Edits to a nanobody against a YdhG-like protein

The starting design was a 117-residue nanobody (VHH), set against a YdhG-like domain-containing protein from Micrococcales.

Target: MAPFETVEAYLSALSGPSRDAVERLRATILAELPGAEERISYGIPAFFVDGRVAMYVAGWKGHVSVYPIPEGDEAYAAETAPYVAGRGTLKFPLSAPLPLELVARTARLHLNRVRGTGQPAG

Starting nanobody: QVQLQESGGGLVQAGGSLRLSCKASGINVYLDIRTWYRQAPGKERELVALIMEGGGSRTVDSVKGRFTISRDNVQNTVYLEMNNLKPEDTAVYYCNAFSLSTMEDYWGQGTQVTVSS

Predicted structure:
């Protein structure tokens, strides 16, 4: 039995508010990661670019999250600080507007890291 | 370096309970996602439950209301409380830990759970 073989099956199992939030995060991330492959990895949706995982999203009872937190400049770190949970989680409560532009920047940072590590300056 | 060790499996009568443990040692990276899988004879390995360091946990529908996942970050141990066990829960149970910072995962060797009628 494979209850979450696809991202669509995963979304179908979420509550309405959680599903809506994950769908909005997913759309935002895909817009920044052209050609990304989506699949379930470790029980949650993952986005792969050039065969490497760039990031994860997940929906929970009262929040949605993206993983991991990429390194960014000082402004990015300050803007993400209210959402940091643990060491690798940006956590967004469902009771508040989703910071979709911040999610888009997060996706761009992950894209740069995945493609930057594949093509070093040397 | 990171090693996971499952324990708590065994033979139990249907309707009984077991508590599985997965202790992590040799930890040199943060373990963000902890997951229990199981594999019954002749079947593919399937996800059972997961728990995130930053909050959130989930169990699959087939065990919902019967199994509970929890984690103790001080002891680096994840638990699977299994209640009202059924013969179809018979499987080898594996724990997995995944580090979001390194994108590496680690697997335990598995612990057998056998539920007799």
């Amino acid at each position: 039995m494979a209850p979450f073989e696809t991202v669509e099956a995963y979304l179908s199992a979420l509550s309405g508010p959680s599903r809506d939030a994950v769908e909005r995060l997913r759309a935002t991330i895909l817009a920044e990661l052209p050609g990304a492959e989506e699949r379930i990895s470790y029980g949650i949706p993952a986005f792969f670019v050039d065969g490497r995982v760039a990031m994860y999203v997940a929906g929970w009872k009262g929040h949605v999250s993206v993983y991991p937190i990429p390194e960014g400049d000082e402004a990015y770190a300050a803007e993400t600080a209210p959402y940091v949970a643990g060491r690798g989680t940006l956590k967004f409560p469902l009771s508040a507007p989703l910071p979709l532009e911040l999610v888009a920047r997060t996706a761009r940072l992950h894209l740069n890291r995945v493609r930057g590590t594949g093509q070093p300056a040397g | 370096q990171v090693q996971l060790q499952e324990s708590g499996g065994g033979l139990v009568q249907a309707g009984g309970s077991l508590r599985l443990s997965c202790k992590a040692s040799g930890i040199n990276v943060y373990l963000d996602i902890r997951t229990w899988y199981r594999q019954a004879p002749g079947k593919e390995r399937e996800l059972v439950a997961l728990i995130m360091e930053g909050g959130g946990s989930r169990t699959v529908d087939s065990v919902k209301g019967r199994f509970t996942i929890s984690r103790d970050n001080v002891q680096n141990t994840v638990y699977l409380e299994m209640n009202n066990l059924k013969p179809e829960d018979t499987a080898v149970y594996y724990c997995n830990a995944f580090s979001l910072s390194t994108m590496e995962d680690y697997w335990g060797q598995g612990t057998q759970v056998t539920v007799s009628s």

Numbering is sequential along each chain, not an antibody scheme. The structures and binding effects are all model predictions, and experiments might show something different.

The nanobody sat on a largely aromatic surface. In CDR3, N96, F98 and D105 lay against target Y42, with D105 also hydrogen-bonding to it. F98 and L100 met target Y56, L100 reached target Y67, and M103 rested on target V53 and P68. In CDR2, L50 touched target G43 and W60, M52 spanned target W60 and Y67, and R58 met target Y10. From CDR1, Y30 leaned on target R87. Each variant was compared with the parent sequence, meaning the best design up to that point.

1. L100R/D105F was expected to reduce affinity sharply. No reliable pose emerged, so any explanation is inference. These CDR3 edits put a charge where leucine had met target Y56 and Y67, and removed the carboxylate that bonded to target Y42.

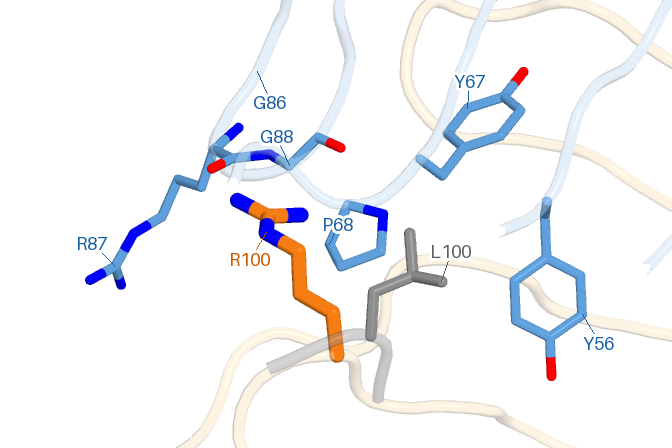
L100R on the parent's pose near target Y56 and Y67, with the old side chain gray, the new one orange and target residues blue. Only one of the repeated predictions is pictured each time, with dashes for its possible hydrogen bonds; some don't hold up in repeat predictions, and the text doesn't count them.

2. With L50E/G54L in CDR2, predicted affinity fell steeply. The model could not place the nanobody with confidence. Glutamate may have suited L50's hydrophobic contact poorly, and leucine may have crowded the spot where G54 grazed target A85, T89 and K91.

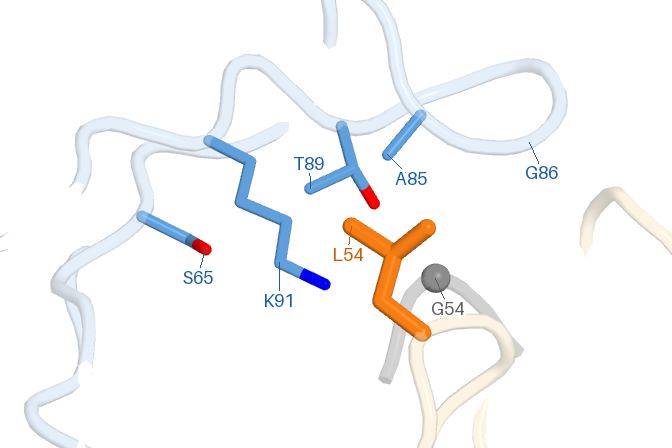
G54L, laid onto the parent's pose, near target A85, T89 and K91.

3. S99D raised predicted affinity and became the parent sequence. This CDR3 serine had made no consistent contact, whereas aspartate just reached target R87, perhaps adding some charge attraction. Binder E53 also settled against target G86 and hydrogen-bonded to the R87 backbone, so the benefit may have been partly indirect.

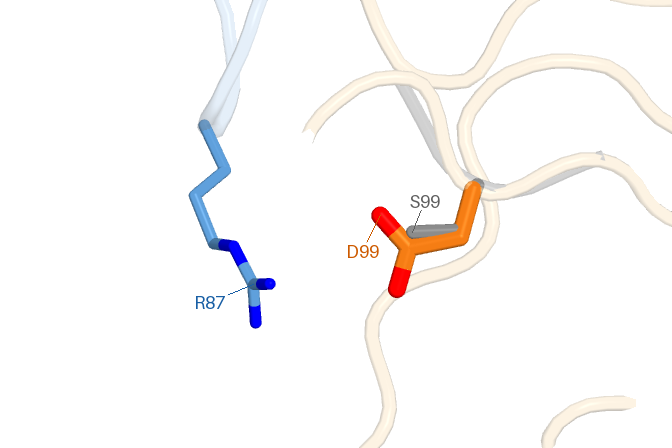
S99D beside target R87.

4. G55V/R58T brought a large drop in predicted affinity. The resulting pose was uncertain. In the parent, G55 skimmed target W60, H63 and Y67, possibly leaving little room for a branched side chain. R58 now lay along target F4 and W60, a span threonine would struggle to cover.

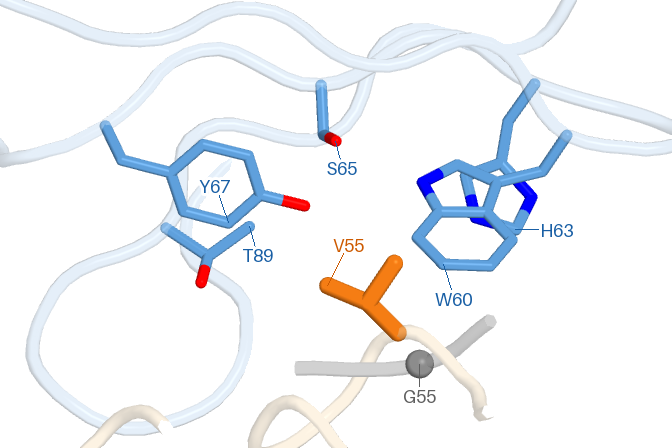
G55V among target W60, H63 and Y67.

5. Predicted affinity fell with G56S/L100V. Serine made fuller contact with target W60, but the shorter valine left target Y56 and sat against Y67 and G88. The pose shifted, and the binder lost both E53 contacts and R58's contact with target F4.

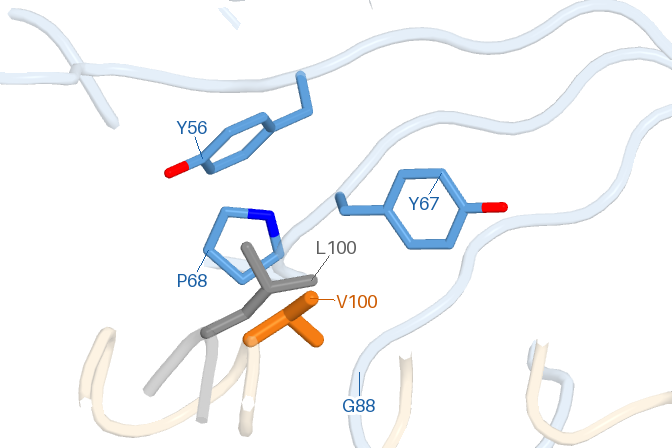
L100V with target Y56, Y67 and G88.

6. Y30W/R58E was also expected to reduce affinity. Tryptophan still stacked against target R87, but glutamate only brushed target M1 and W60, and binder M103 left target P68. Losing arginine's long contact surface was a plausible cause, though the edits were not separated.

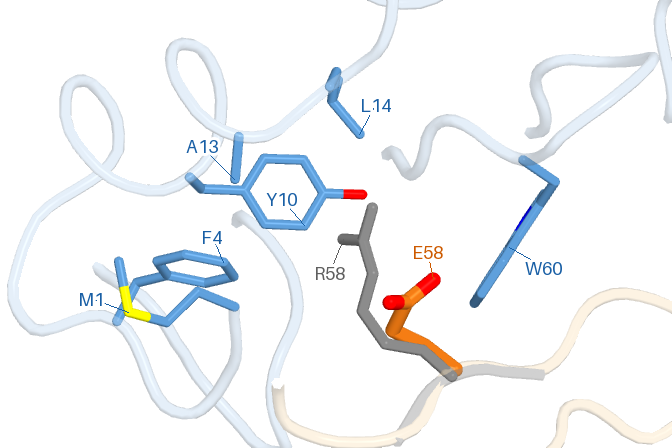
R58E near target M1, F4 and W60.

7. For I33V/G55L, predicted affinity dropped heavily. In CDR1, valine kept isoleucine's contact with target Y42. Leucine, however, ended up against target Y10, away from the glycine's old neighbours, suggesting that CDR2 had been displaced. Binder Y30, L50 and E53 came off target R87, W60 and G86, respectively.

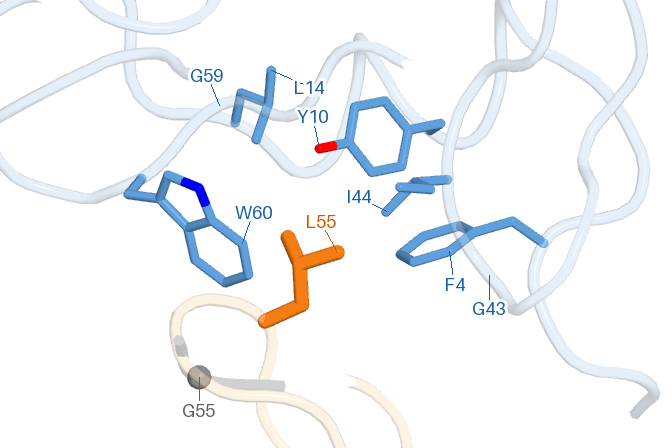
G55L near target F4, Y10 and W60, with the old binder laid onto the new pose.

8. I33T/G56S was expected to weaken binding greatly. The smaller, more polar threonine hardly reached target Y42, while serine again pressed on target W60. Binder L31 moved onto target G86 and R87, but Y30 and E53 lost their hold on that loop, apparently a poor exchange.

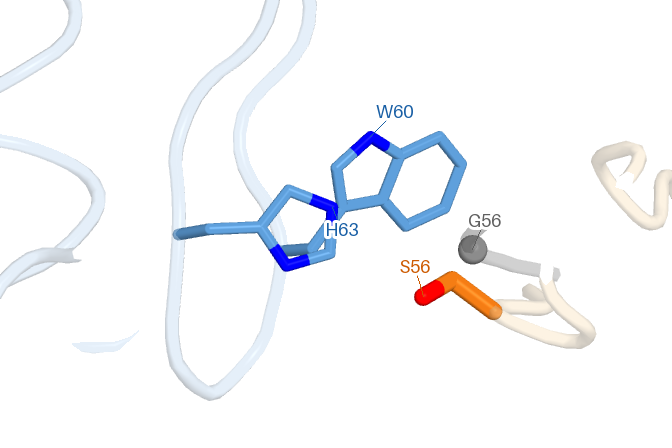
G56S beside target W60 and H63.

9. A steep fall in predicted affinity followed M52L/G54S. There was no dependable pose to interpret. Branched leucine may have failed to follow flexible methionine across target W60 and Y67, or the loop may have needed glycine's backbone freedom.

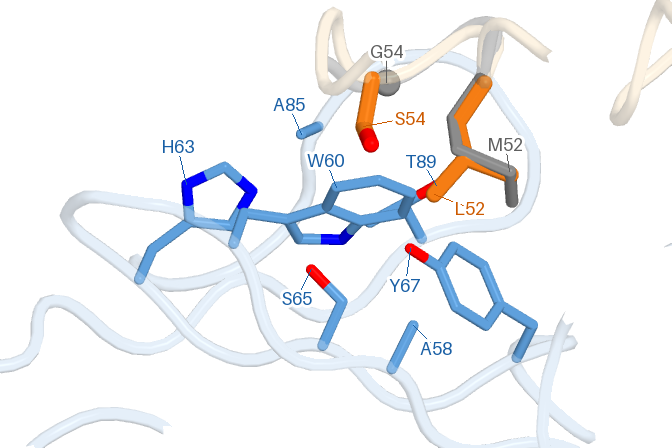
M52L and G54S, laid onto the parent's pose, near target W60, Y67 and T89.

10. R58V alone lowered predicted affinity sharply. Valine still touched target W60 but no longer reached F4. This single edit suggested that arginine's length or polar tip mattered, and that a short hydrophobic group could not stand in for it.

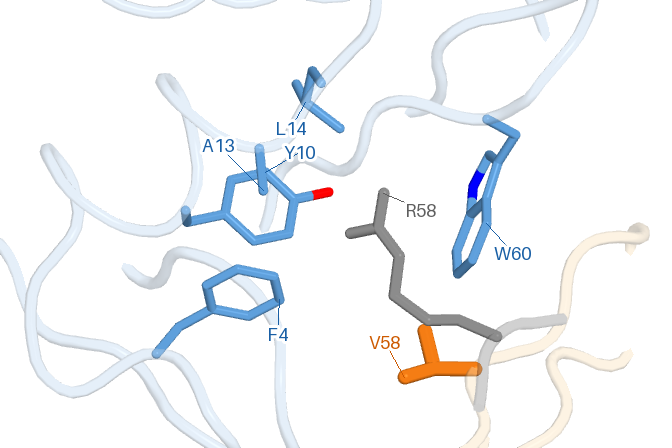
R58V with target F4 and W60.

11. F98V/D105E was expected to enhance affinity, and both edits joined S99D in the parent sequence. Locally, contact shrank: valine kept target Y42 but gave up Y56, and glutamate only grazed Y42, without aspartate's hydrogen bond. Binder I33 also left target Y42, and E53 let go of target G86 and R87. In return, binder Y30 hydrogen-bonded to the target backbone at R87 and G88, and the binder's G55 backbone bonded to target H63. The loops may have seated better, but neither edit could be credited alone.

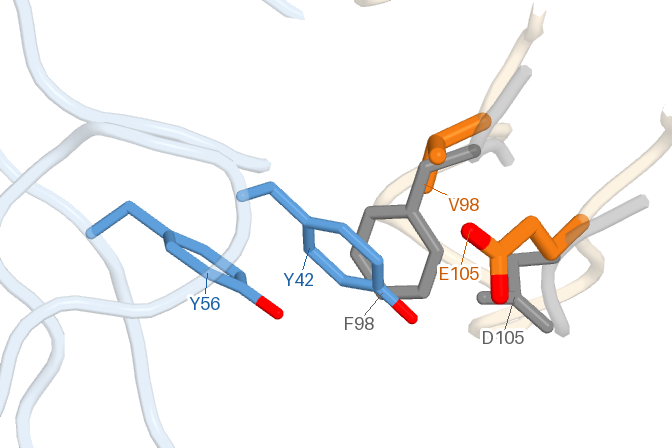
F98V and D105E near target Y42 and Y56.

12. With R58V/L100V, predicted affinity fell far below the new parent's. Position 58 traded target F4 and a hydrogen bond to the target G43 backbone for contact with W60. Position 100 exchanged three target tyrosines, Y42, Y56 and Y67, for P68. Both valines seemed too short, and the binder also lost the G55 hydrogen bond and S101's contact with target P68.

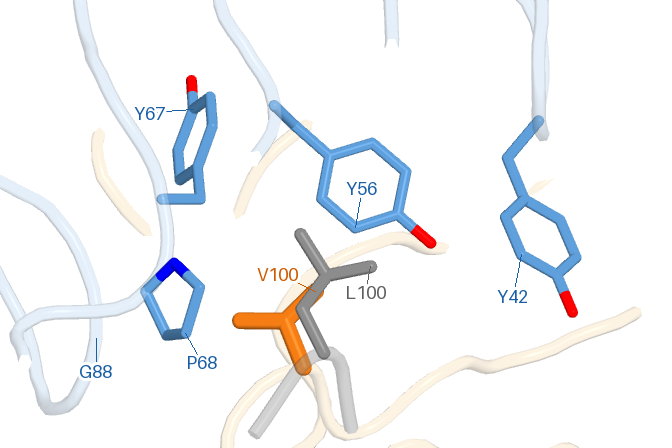
L100V among target Y42, Y56, Y67 and P68.

13. G56D reduced predicted affinity. Aspartate lay against target W60 and hydrogen-bonded to H63, while binder R58 engaged target Y10 and I33 returned to target Y42. However, three links disappeared: binder G55 to target H63, Y30 to target G88, and L50 to target W60. The added side chain seemed to disturb a better arrangement.

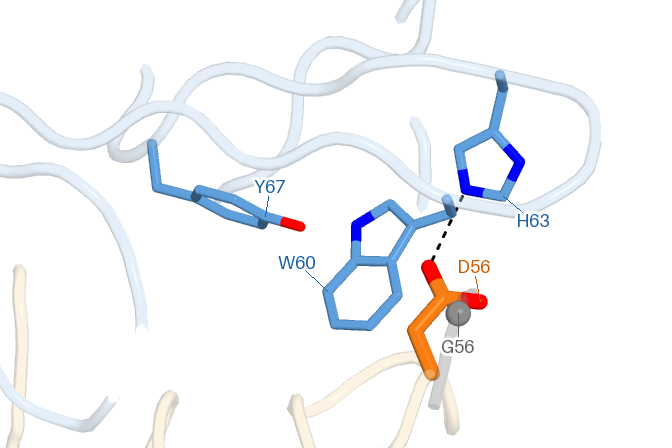
G56D beside target W60 and H63.

14. Predicted affinity declined with G54D/S57T. Threonine, like serine, only skimmed target W60. Aspartate hydrogen-bonded to target H63, S65 and Y67, and its backbone to K91, but binder G55 lost its bond to H63. The contacts alone did not explain the decline; stripping water from the carboxylate may have been costly.

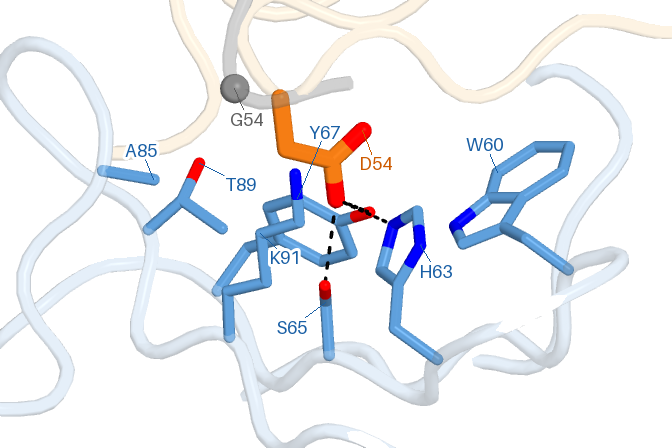
G54D among target H63, S65, Y67 and K91.

15. E53D/G56D was expected to reduce affinity substantially. D53 hydrogen-bonded to target T89 and the backbone of R87 and G88. D56 bonded to target W60, H63, S65 and Y67 and formed a salt bridge with K91. Yet the same three links vanished as with G56D alone, suggesting that these many polar contacts came at the expense of the overall fit.

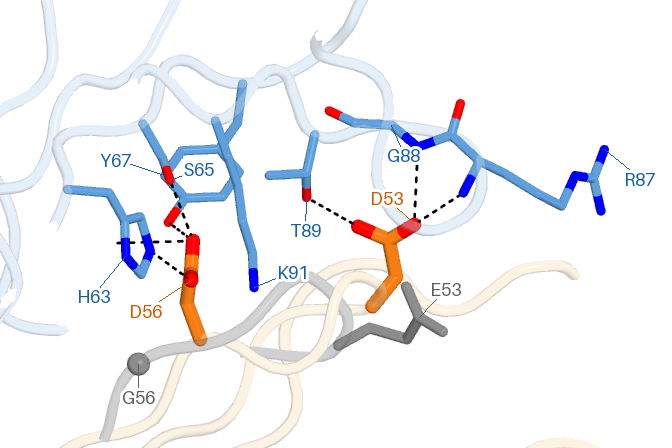
E53D and G56D with target H63, Y67, R87 and K91.

16. L31D in CDR1 caused a large loss of predicted affinity. Leucine had made no lasting target contact. Aspartate hydrogen-bonded to the target G88 backbone, apparently displacing binder Y30, whose bond there disappeared. Binder G55 also lost target H63, and L100 lost target Y42.

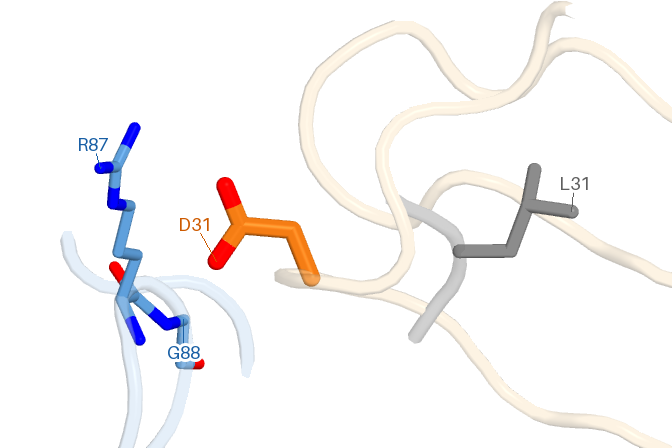
L31D beside target R87 and G88, with the old binder laid onto the new pose.

17. Predicted affinity rose with E53D/M103N, and both edits were kept. Where glutamate had only brushed the target loop, the shorter aspartate hydrogen-bonded to the R87 backbone. Asparagine gave up methionine's contacts with target Y42 and V53 and hydrogen-bonded to target Y56, whose hydroxyl suits an amide partner. Binder R58 lost its bond to target G43. Either edit, or both, could have supplied the gain.

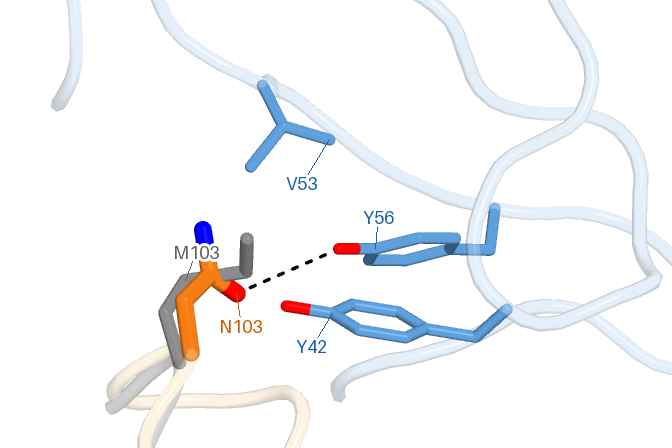
M103N with target Y42, V53 and Y56.

That last variant was the best overall, carrying E53D/F98V/S99D/M103N/D105E. Its predicted affinity was far above the starting design's, and its interface was modelled with confidence.

Final nanobody: QVQLQESGGGLVQAGGSLRLSCKASGINVYLDIRTWYRQAPGKERELVALIMDGGGSRTVDSVKGRFTISRDNVQNTVYLEMNNLKPEDTAVYYCNAVDLSTNEEYWGQGTQVTVSS

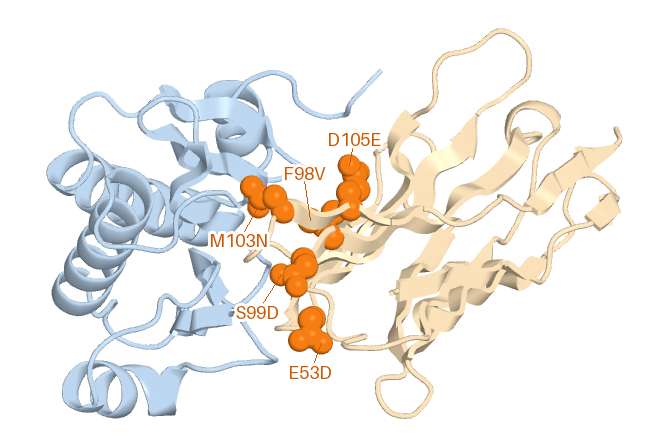
The final complex, with the target pale blue, the binder pale orange and side chains that differ from the start as orange spheres.

The predictions favored a binder that covered the target's aromatic rings with hydrophobic side chains of sufficient reach. L100 spanned target Y42, Y56 and Y67, L50 and M52 covered target W60, and a compact V98 sufficed against target Y42. Position 58 did best as a long arginine reaching target F4. Around this core, binder I33, L47 and S101 touched target I44, P3 and P68, respectively.

They also favored a few well-placed polar groups: Y30 and D53 bonding to the backbone of the target's R87 loop, N103 to target Y56, the G55 backbone to target H63, and an aspartate at binder position 99.

They argued against shortening R58 or L100, placing aspartate at binder position 31, and replacing the CDR2 glycines at 54 to 56. Of these, only R58V, L31D and G56D were tested singly, but every variant that altered one of those glycines had lower predicted affinity, even when it formed new hydrogen bonds.